A nanobody against a Planctomycetaceae DUF4351 protein

The target was a DUF4351 domain-containing protein from a Planctomycetaceae bacterium, possibly a single domain of it. Every structure, and every gain, loss or tie described here, was computed rather than measured.

Target sequence: MRESVTYQAILEEGREEGGIRELHRMILRQGRVRFGEADEAVRQQIEAIRDIDRLEDLTERLVIVSSWDELMA

Starting nanobody: QVQLVESGGGLVQAGGSLRLSCAASGITSFIRVVGWYRQAPGKERELVAGIRSSDGSTYYADSVKGRFTISRDNAKNTVYLQMNSLKPEDTAVYYCAALSFFRGPYMYWGQGTQVTVSS

Predicted starting complex, target first:
Amino acid sequence: MRESVTYQAILEEGREEGGIRELHRMILRQGRVRFGEADEAVRQQIEAIRDIDRLEDLTERLVIVSSWDELMA
Amino acid sequence: QVQLVESGGGLVQAGGSLRLSCAASGITSFIRVVGWYRQAPGKERELVAGIRSSDGSTYYADSVKGRFTISRDNAKNTVYLQMNSLKPEDTAVYYCAALSFFRGPYMYWGQGTQVTVSS
Repeated sequence: MRESVTYQAILEEGREEGGIRELHRMILRQGRVRFGEADEAVRQQIEAIRDIDRLEDLTERLVIVSSWDELMA
Repeated sequence: QVQLVESGGGLVQAGGSLRLSCAASGITSFIRVVGWYRQAPGKERELVAGIRSSDGSTYYADSVKGRFTISRDNAKNTVYLQMNSLKPEDTAVYYCAALSFFRGPYMYWGQGTQVTVSS
């Protein structure tokens, strides 16, 4: 399915804002299940990240790492 | 969506081996990580092994390193857990889970397969 350049820009902009929020929530929730509640410093560090590629990498690494410290290293 | 079906569980004597399979169906091209988790009676579910699609990197819990191997067959959309040198403490329900980015991050879970290791 092909999309116009204007349509792609709109989708990416919308995905970026919603995607960032969903990725923050997913990381914090899944990390809580695996490692316990993130402390304030870790939570603020995660919530300051707005690069979707970086956040997706963190979400994937949650299955690979063993602690909040290892995730954020 | 994604459906995951585990198979290969059963009863085995200590020292034996089992191979678990996790067959994925549905919209599978956005799966980025597959993990095997286990939950023994009275314990919390724990991650046992994981494999990342992008670079094939793997994770193993310390309790299974050297005994368990996770692998993937992309053509079959199937992830395997080879479990060797099984111990009674490996007894648990084993769950396959997949992280997919189709419309946002979602973790899909199978129904689980029982592994029982007798001493």

Residues are numbered sequentially along each chain, not by an antibody scheme.

The starting design sat against a largely helical surface. In CDR1, Arg32 lay against target Glu60, and Val33 against Glu60 and Val63. Framework Leu47 met target Arg34 and Val63. In CDR2, Arg52 formed salt bridges with target Asp57 and Glu60, while Tyr59 rested on Ile64. From CDR3, Leu99 reached target Met26, Thr59 and Glu60; Phe101 covered Leu23, Glu56, Thr59 and Glu60; and Pro105 touched Glu22, Leu23 and Met26.

Each variant was compared with the parent sequence, meaning the best design up to that point.

1. With p.Arg52Glu in CDR2, predicted affinity fell sharply. Arginine had paired with target Asp57 and Glu60, and the variant could not be placed reliably. Putting a carboxylate beside these acidic residues probably turned attraction into repulsion.

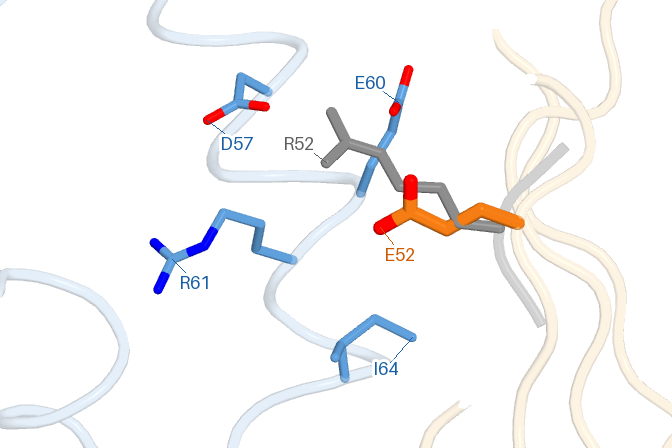
Replacement p.Arg52Glu overlaid on the parent's pose near Asp57 and Glu60, with the old side chain gray, the new one orange and target residues blue. Only one of the repeated predictions is pictured each time, with dashes for its possible hydrogen bonds; a bond that most other predictions lack is treated as absent in the text.

2. The CDR3 replacement p.Leu99Arg made the nanobody much less likely to bind, by the model. Leucine had fitted against target Met26, Thr59 and Glu60, whereas arginine gave no dependable arrangement. Despite the nearby glutamate, a long, charged side chain apparently could not stand in for a compact hydrophobic one.

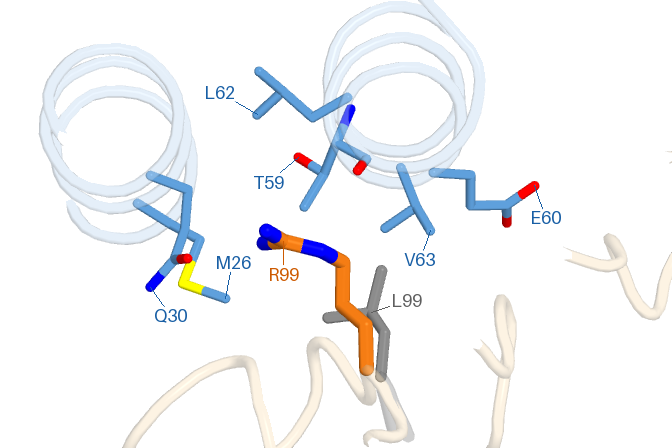
Replacement p.Leu99Arg overlaid on the parent's pose, with target Met26, Thr59 and Glu60.

3. Combining p.Tyr59Arg in CDR2 with p.Pro105Ser in CDR3 brought a large fall in predicted affinity. The tyrosine ring had met target Ile64, and the proline ring Glu22, Leu23 and Met26. The variant's position was uncertain. Both replacements gave up nonpolar surface, but their effects could not be separated.

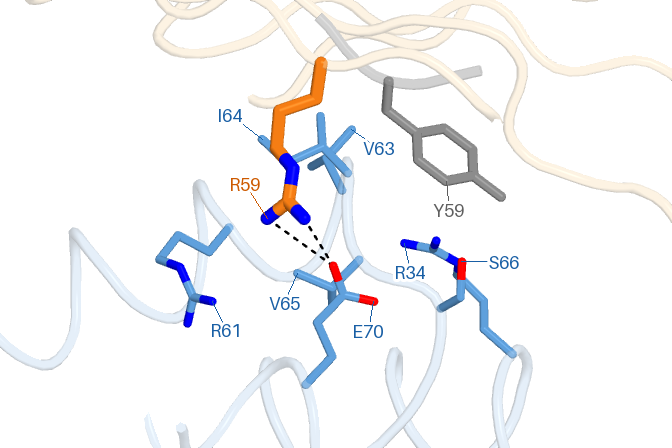
Replacement p.Tyr59Arg, with target Arg34, Val63 and Ile64.

4. Predicted affinity fell with p.Val33Tyr in CDR1. Valine had nestled against target Glu60 and Val63, and the tyrosine variant found no convincing fit. The aromatic ring may have been too large for that space.

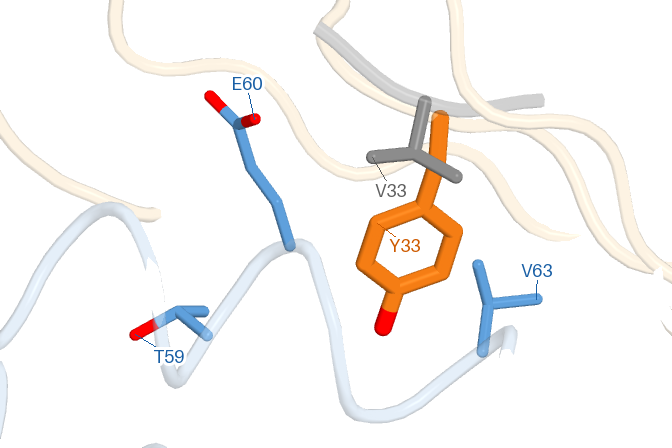
Replacement p.Val33Tyr, with target Thr59, Glu60 and Val63.

5. A variant carrying p.Arg52Met and p.Pro105Ala was far less likely to bind, by the model, and no trustworthy complex emerged. Methionine lacked the charge for salt bridges to target Asp57 and Glu60, while alanine removed the ring that had met Glu22, Leu23 and Met26. Either loss could have mattered.

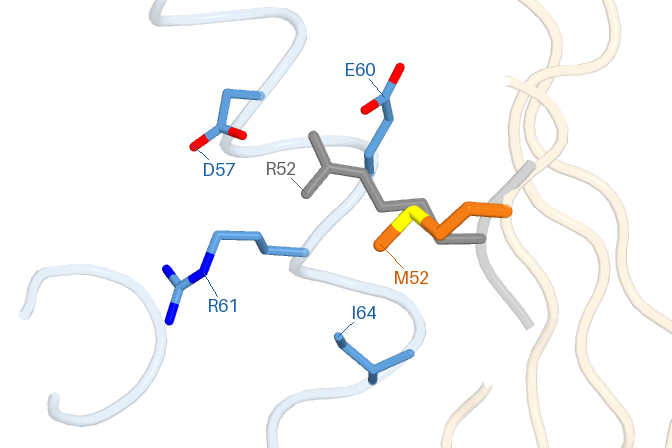
Replacement p.Arg52Met, with target Asp57, Glu60 and Ile64.

6. After p.Leu99Gly, predicted affinity dropped steeply. Glycine had no side chain to offer target Met26, Thr59 and Glu60, and the binding orientation became uncertain. It probably left a cavity and may have loosened CDR3. Taken with the arginine result, this suggested a need for moderate, nonpolar bulk.

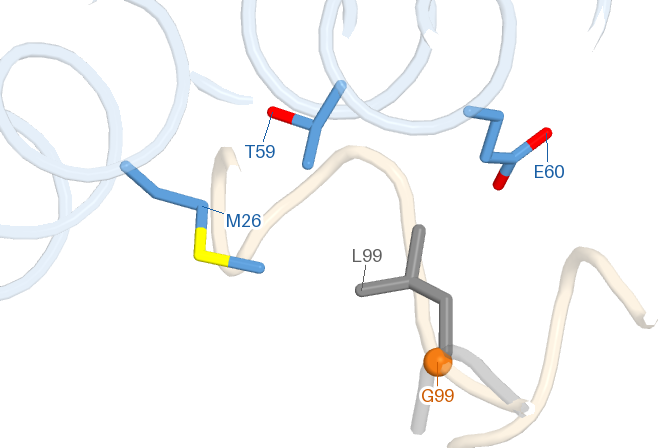
Replacement p.Leu99Gly overlaid on the parent's pose, with target Met26, Thr59 and Glu60.

7. Pairing p.Val33Tyr with p.Tyr59Leu left the design much less likely to bind, by the model. The original side chains had met target Glu60 and Val63, and Ile64, respectively; the variant had no well-defined placement. The setback exceeded that of p.Val33Tyr alone, hinting that leucine was a poor substitute for the broad ring at binder position 59.

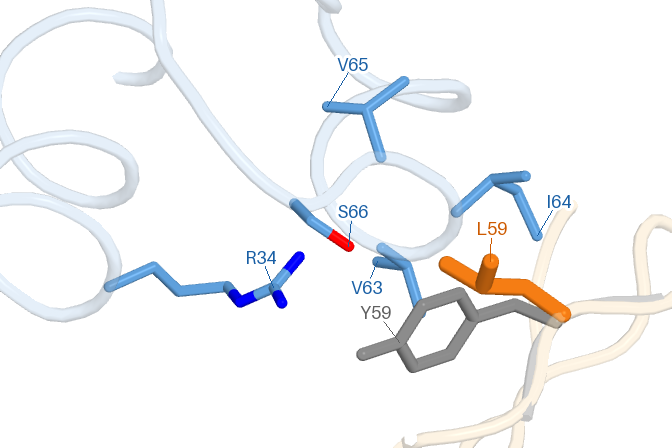
Replacement p.Tyr59Leu overlaid on the parent's pose, with target Arg34, Val63 and Ile64.

8. The replacement p.Phe101Ile in CDR3 lowered predicted affinity greatly. Phenylalanine had spread across target Leu23, Glu56, Thr59 and Glu60, and with isoleucine the complex was unresolved. Hydrophobicity alone seemed insufficient, perhaps because a branched side chain lacked the ring's reach and flat face.

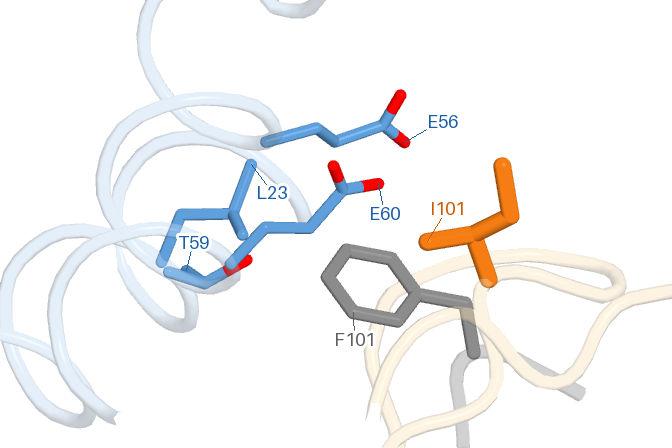
Replacement p.Phe101Ile, with target Leu23, Glu56, Thr59 and Glu60.

9. By the model, p.Pro105Glu made binding far less likely. Proline's fit against target Glu22, Leu23 and Met26 gave way to an uncertain arrangement. Glutamate brought negative charge toward an acidic and hydrophobic patch, and it also removed a backbone constraint that may have shaped CDR3.

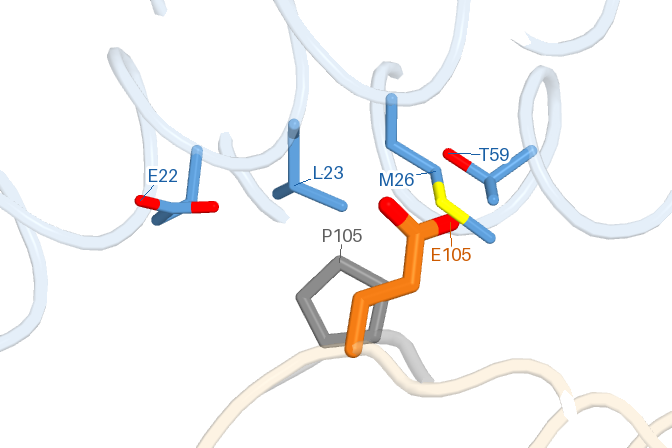
Replacement p.Pro105Glu overlaid on the parent's pose, with target Glu22, Leu23 and Met26.

10. With p.Pro105Phe, predicted affinity fell a long way. Phenylalanine might have suited target Leu23 and Met26 chemically, yet the variant could not be positioned with confidence. Since acidic and aromatic residues had both fared badly, proline's compact shape or rigidity seemed the likelier requirement.

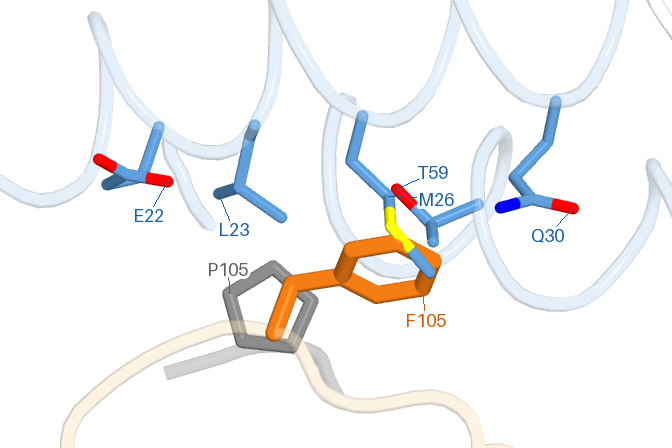
Replacement p.Pro105Phe overlaid on the parent's pose, with target Glu22, Leu23 and Met26.

11. Predicted affinity was essentially unchanged by p.Gly35Ala in CDR1. Glycine had made no consistent contact, and the added methyl group only grazed target Val63. There seemed to be room for it but little to gain, so the starting design remained the parent sequence.

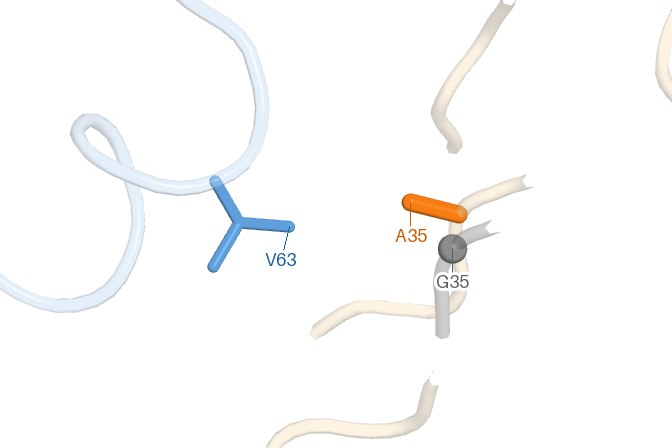
Replacement p.Gly35Ala, with target Val63.

12. Together, p.Arg32Lys in CDR1 and p.Thr58Tyr in CDR2 raised predicted affinity. Lysine kept both arginine's positive charge and its contact with target Glu60. Tyrosine, like threonine, only brushed target Ile64. These similar contacts did not explain the gain, and neither replacement could be credited alone. Both entered the parent sequence.

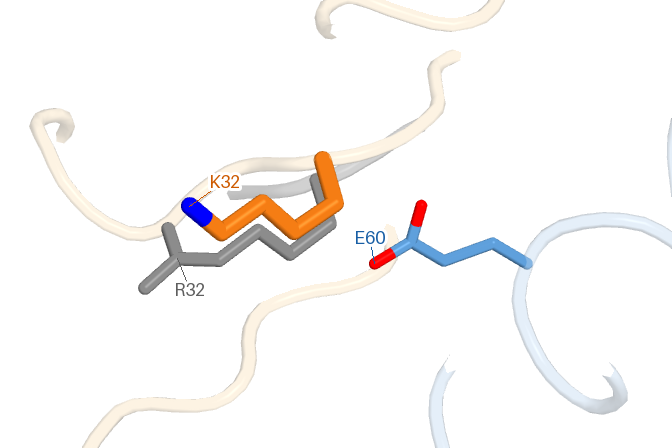
Replacement p.Arg32Lys, with target Glu60.

13. The replacement p.Val33Thr made the design much more likely to bind, by the model. Threonine, close to valine in size and branching, still lay against target Glu60 and Val63. Elsewhere, binder Ser57 now met target Ile64 and binder Met107 met Gln30, while Leu99 lost touch with Met26. Unlike tyrosine, threonine may have offered polarity beside the glutamate without crowding, letting the interface settle differently. It was carried forward.

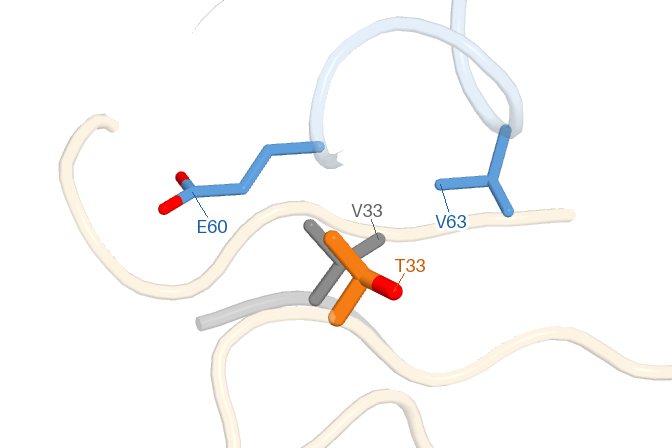
Replacement p.Val33Thr, with target Glu60 and Val63.

14. Predicted affinity rose with p.Ser53Leu in CDR2. Neither serine nor leucine made a persistent contact with the target, so the contacts offered no explanation. An indirect effect on the loop holding Arg52 was one possibility. This variant became the parent sequence.

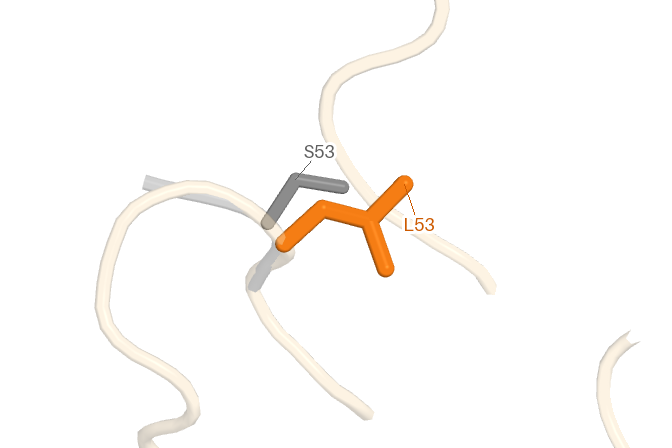
Replacement p.Ser53Leu, with no target residue near enough to draw.

15. Introducing p.Lys32Thr in CDR1 and p.Met107Ser in CDR3 caused a steep fall in predicted affinity. Lysine had reached target Glu60 and methionine Gln30, and the variant had no reliable orientation. Both new side chains were shorter, and a positive charge was gone, but the loss could not be assigned to either.

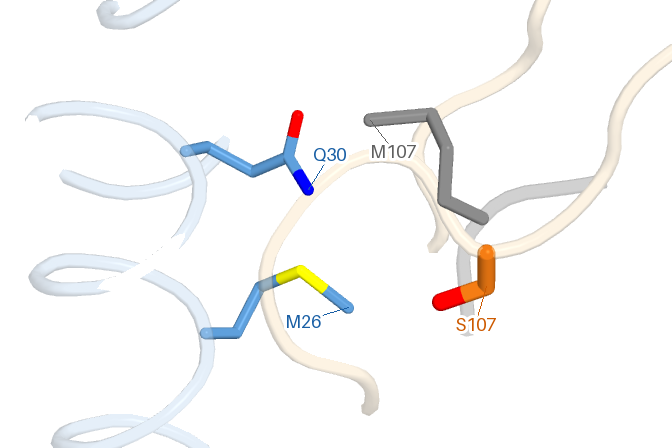
Replacement p.Met107Ser overlaid on the parent's pose, with target Met26 and Gln30.

16. With p.Leu99Asn and p.Phe101Leu, the nanobody was less likely to bind, by the model. Asparagine made a hydrogen bond to target Gln30 in place of leucine's contacts with Thr59 and Glu60. The new Leu101 retained target Glu56 but also gave up Thr59 and Glu60. The hydrogen bond apparently did not repay the packing lost by the pair.

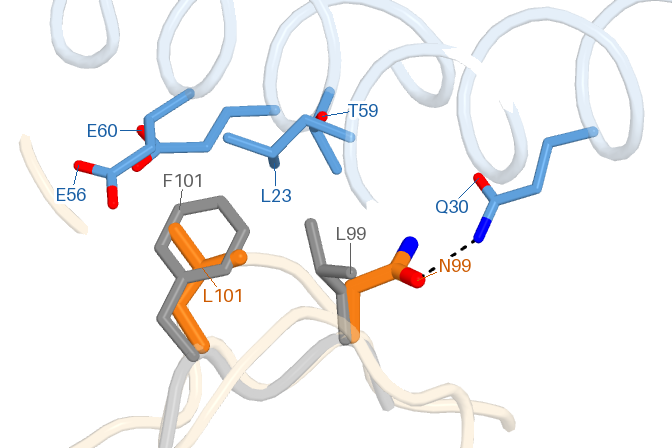
Replacements p.Leu99Asn and p.Phe101Leu, with target Gln30, Glu56, Thr59 and Glu60.

17. Under p.Pro105Lys, predicted affinity fell heavily. Lysine made no lasting contact, even with acidic target Glu22. Neighbouring binder Tyr106 took over proline's place against Glu22, Leu23 and Met26, and Met107 lost target Gln30. This shift supported the inference that proline had held CDR3 in a favorable shape.

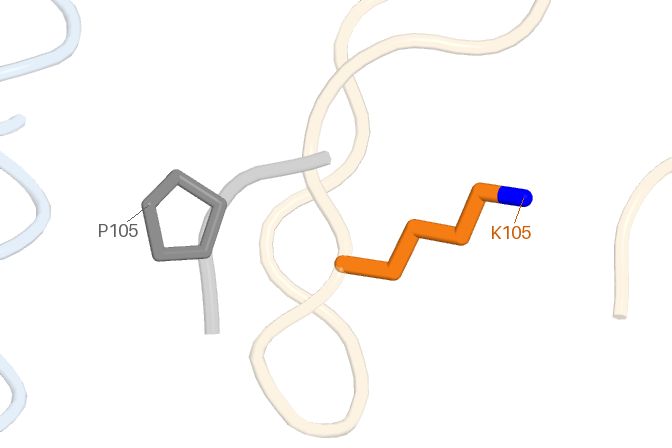
Replacement p.Pro105Lys, with the parent overlaid on the new pose and no target residue near enough to draw.

The best design overall was variant 14, carrying p.Arg32Lys, p.Val33Thr, p.Ser53Leu and p.Thr58Tyr. Its predicted affinity was far above that of the starting design, and its interface was modelled with confidence.

Final nanobody: QVQLVESGGGLVQAGGSLRLSCAASGITSFIKTVGWYRQAPGKERELVAGIRLSDGSYYYADSVKGRFTISRDNAKNTVYLQMNSLKPEDTAVYYCAALSFFRGPYMYWGQGTQVTVSS

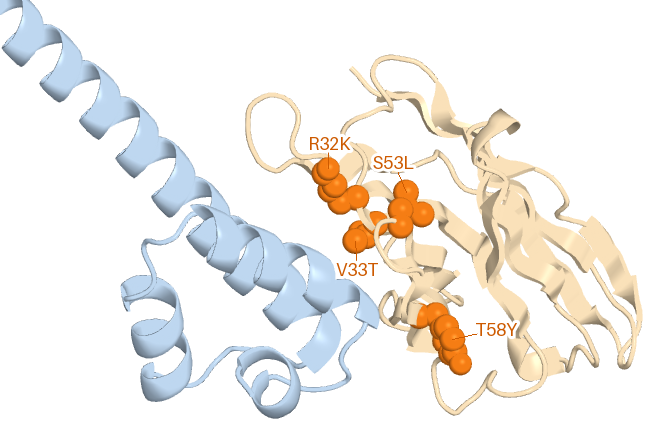
The whole final complex, with the target pale blue, the binder pale orange and side chains that differ from the start as orange spheres.

The predictions favored a binder organized around target Glu60 and its helix. That meant arginine at binder position 52 for salt bridges to Asp57 and Glu60, and a small, branched residue at 33, best of all threonine, against Glu60 and Val63. In CDR3, they favored leucine at 99 and an aromatic ring at 101 over target Thr59 and Glu60, with proline at 105 against Glu22, Leu23 and Met26.

Around this core, binder Lys32 met target Glu60, Tyr59 met Arg34 and Ile64, and Met107 met Gln30, although these positions were only altered in pairs. Binder Leu47 and Ser57 also made contact but went untested. Leu53, and Tyr58 together with Lys32, accompanied predicted gains that the contacts did not explain.

The predictions argued against an acidic residue at binder position 52, aromatic bulk at 33, a charged or missing side chain at 99, a branched aliphatic residue at 101, and giving up the proline at 105.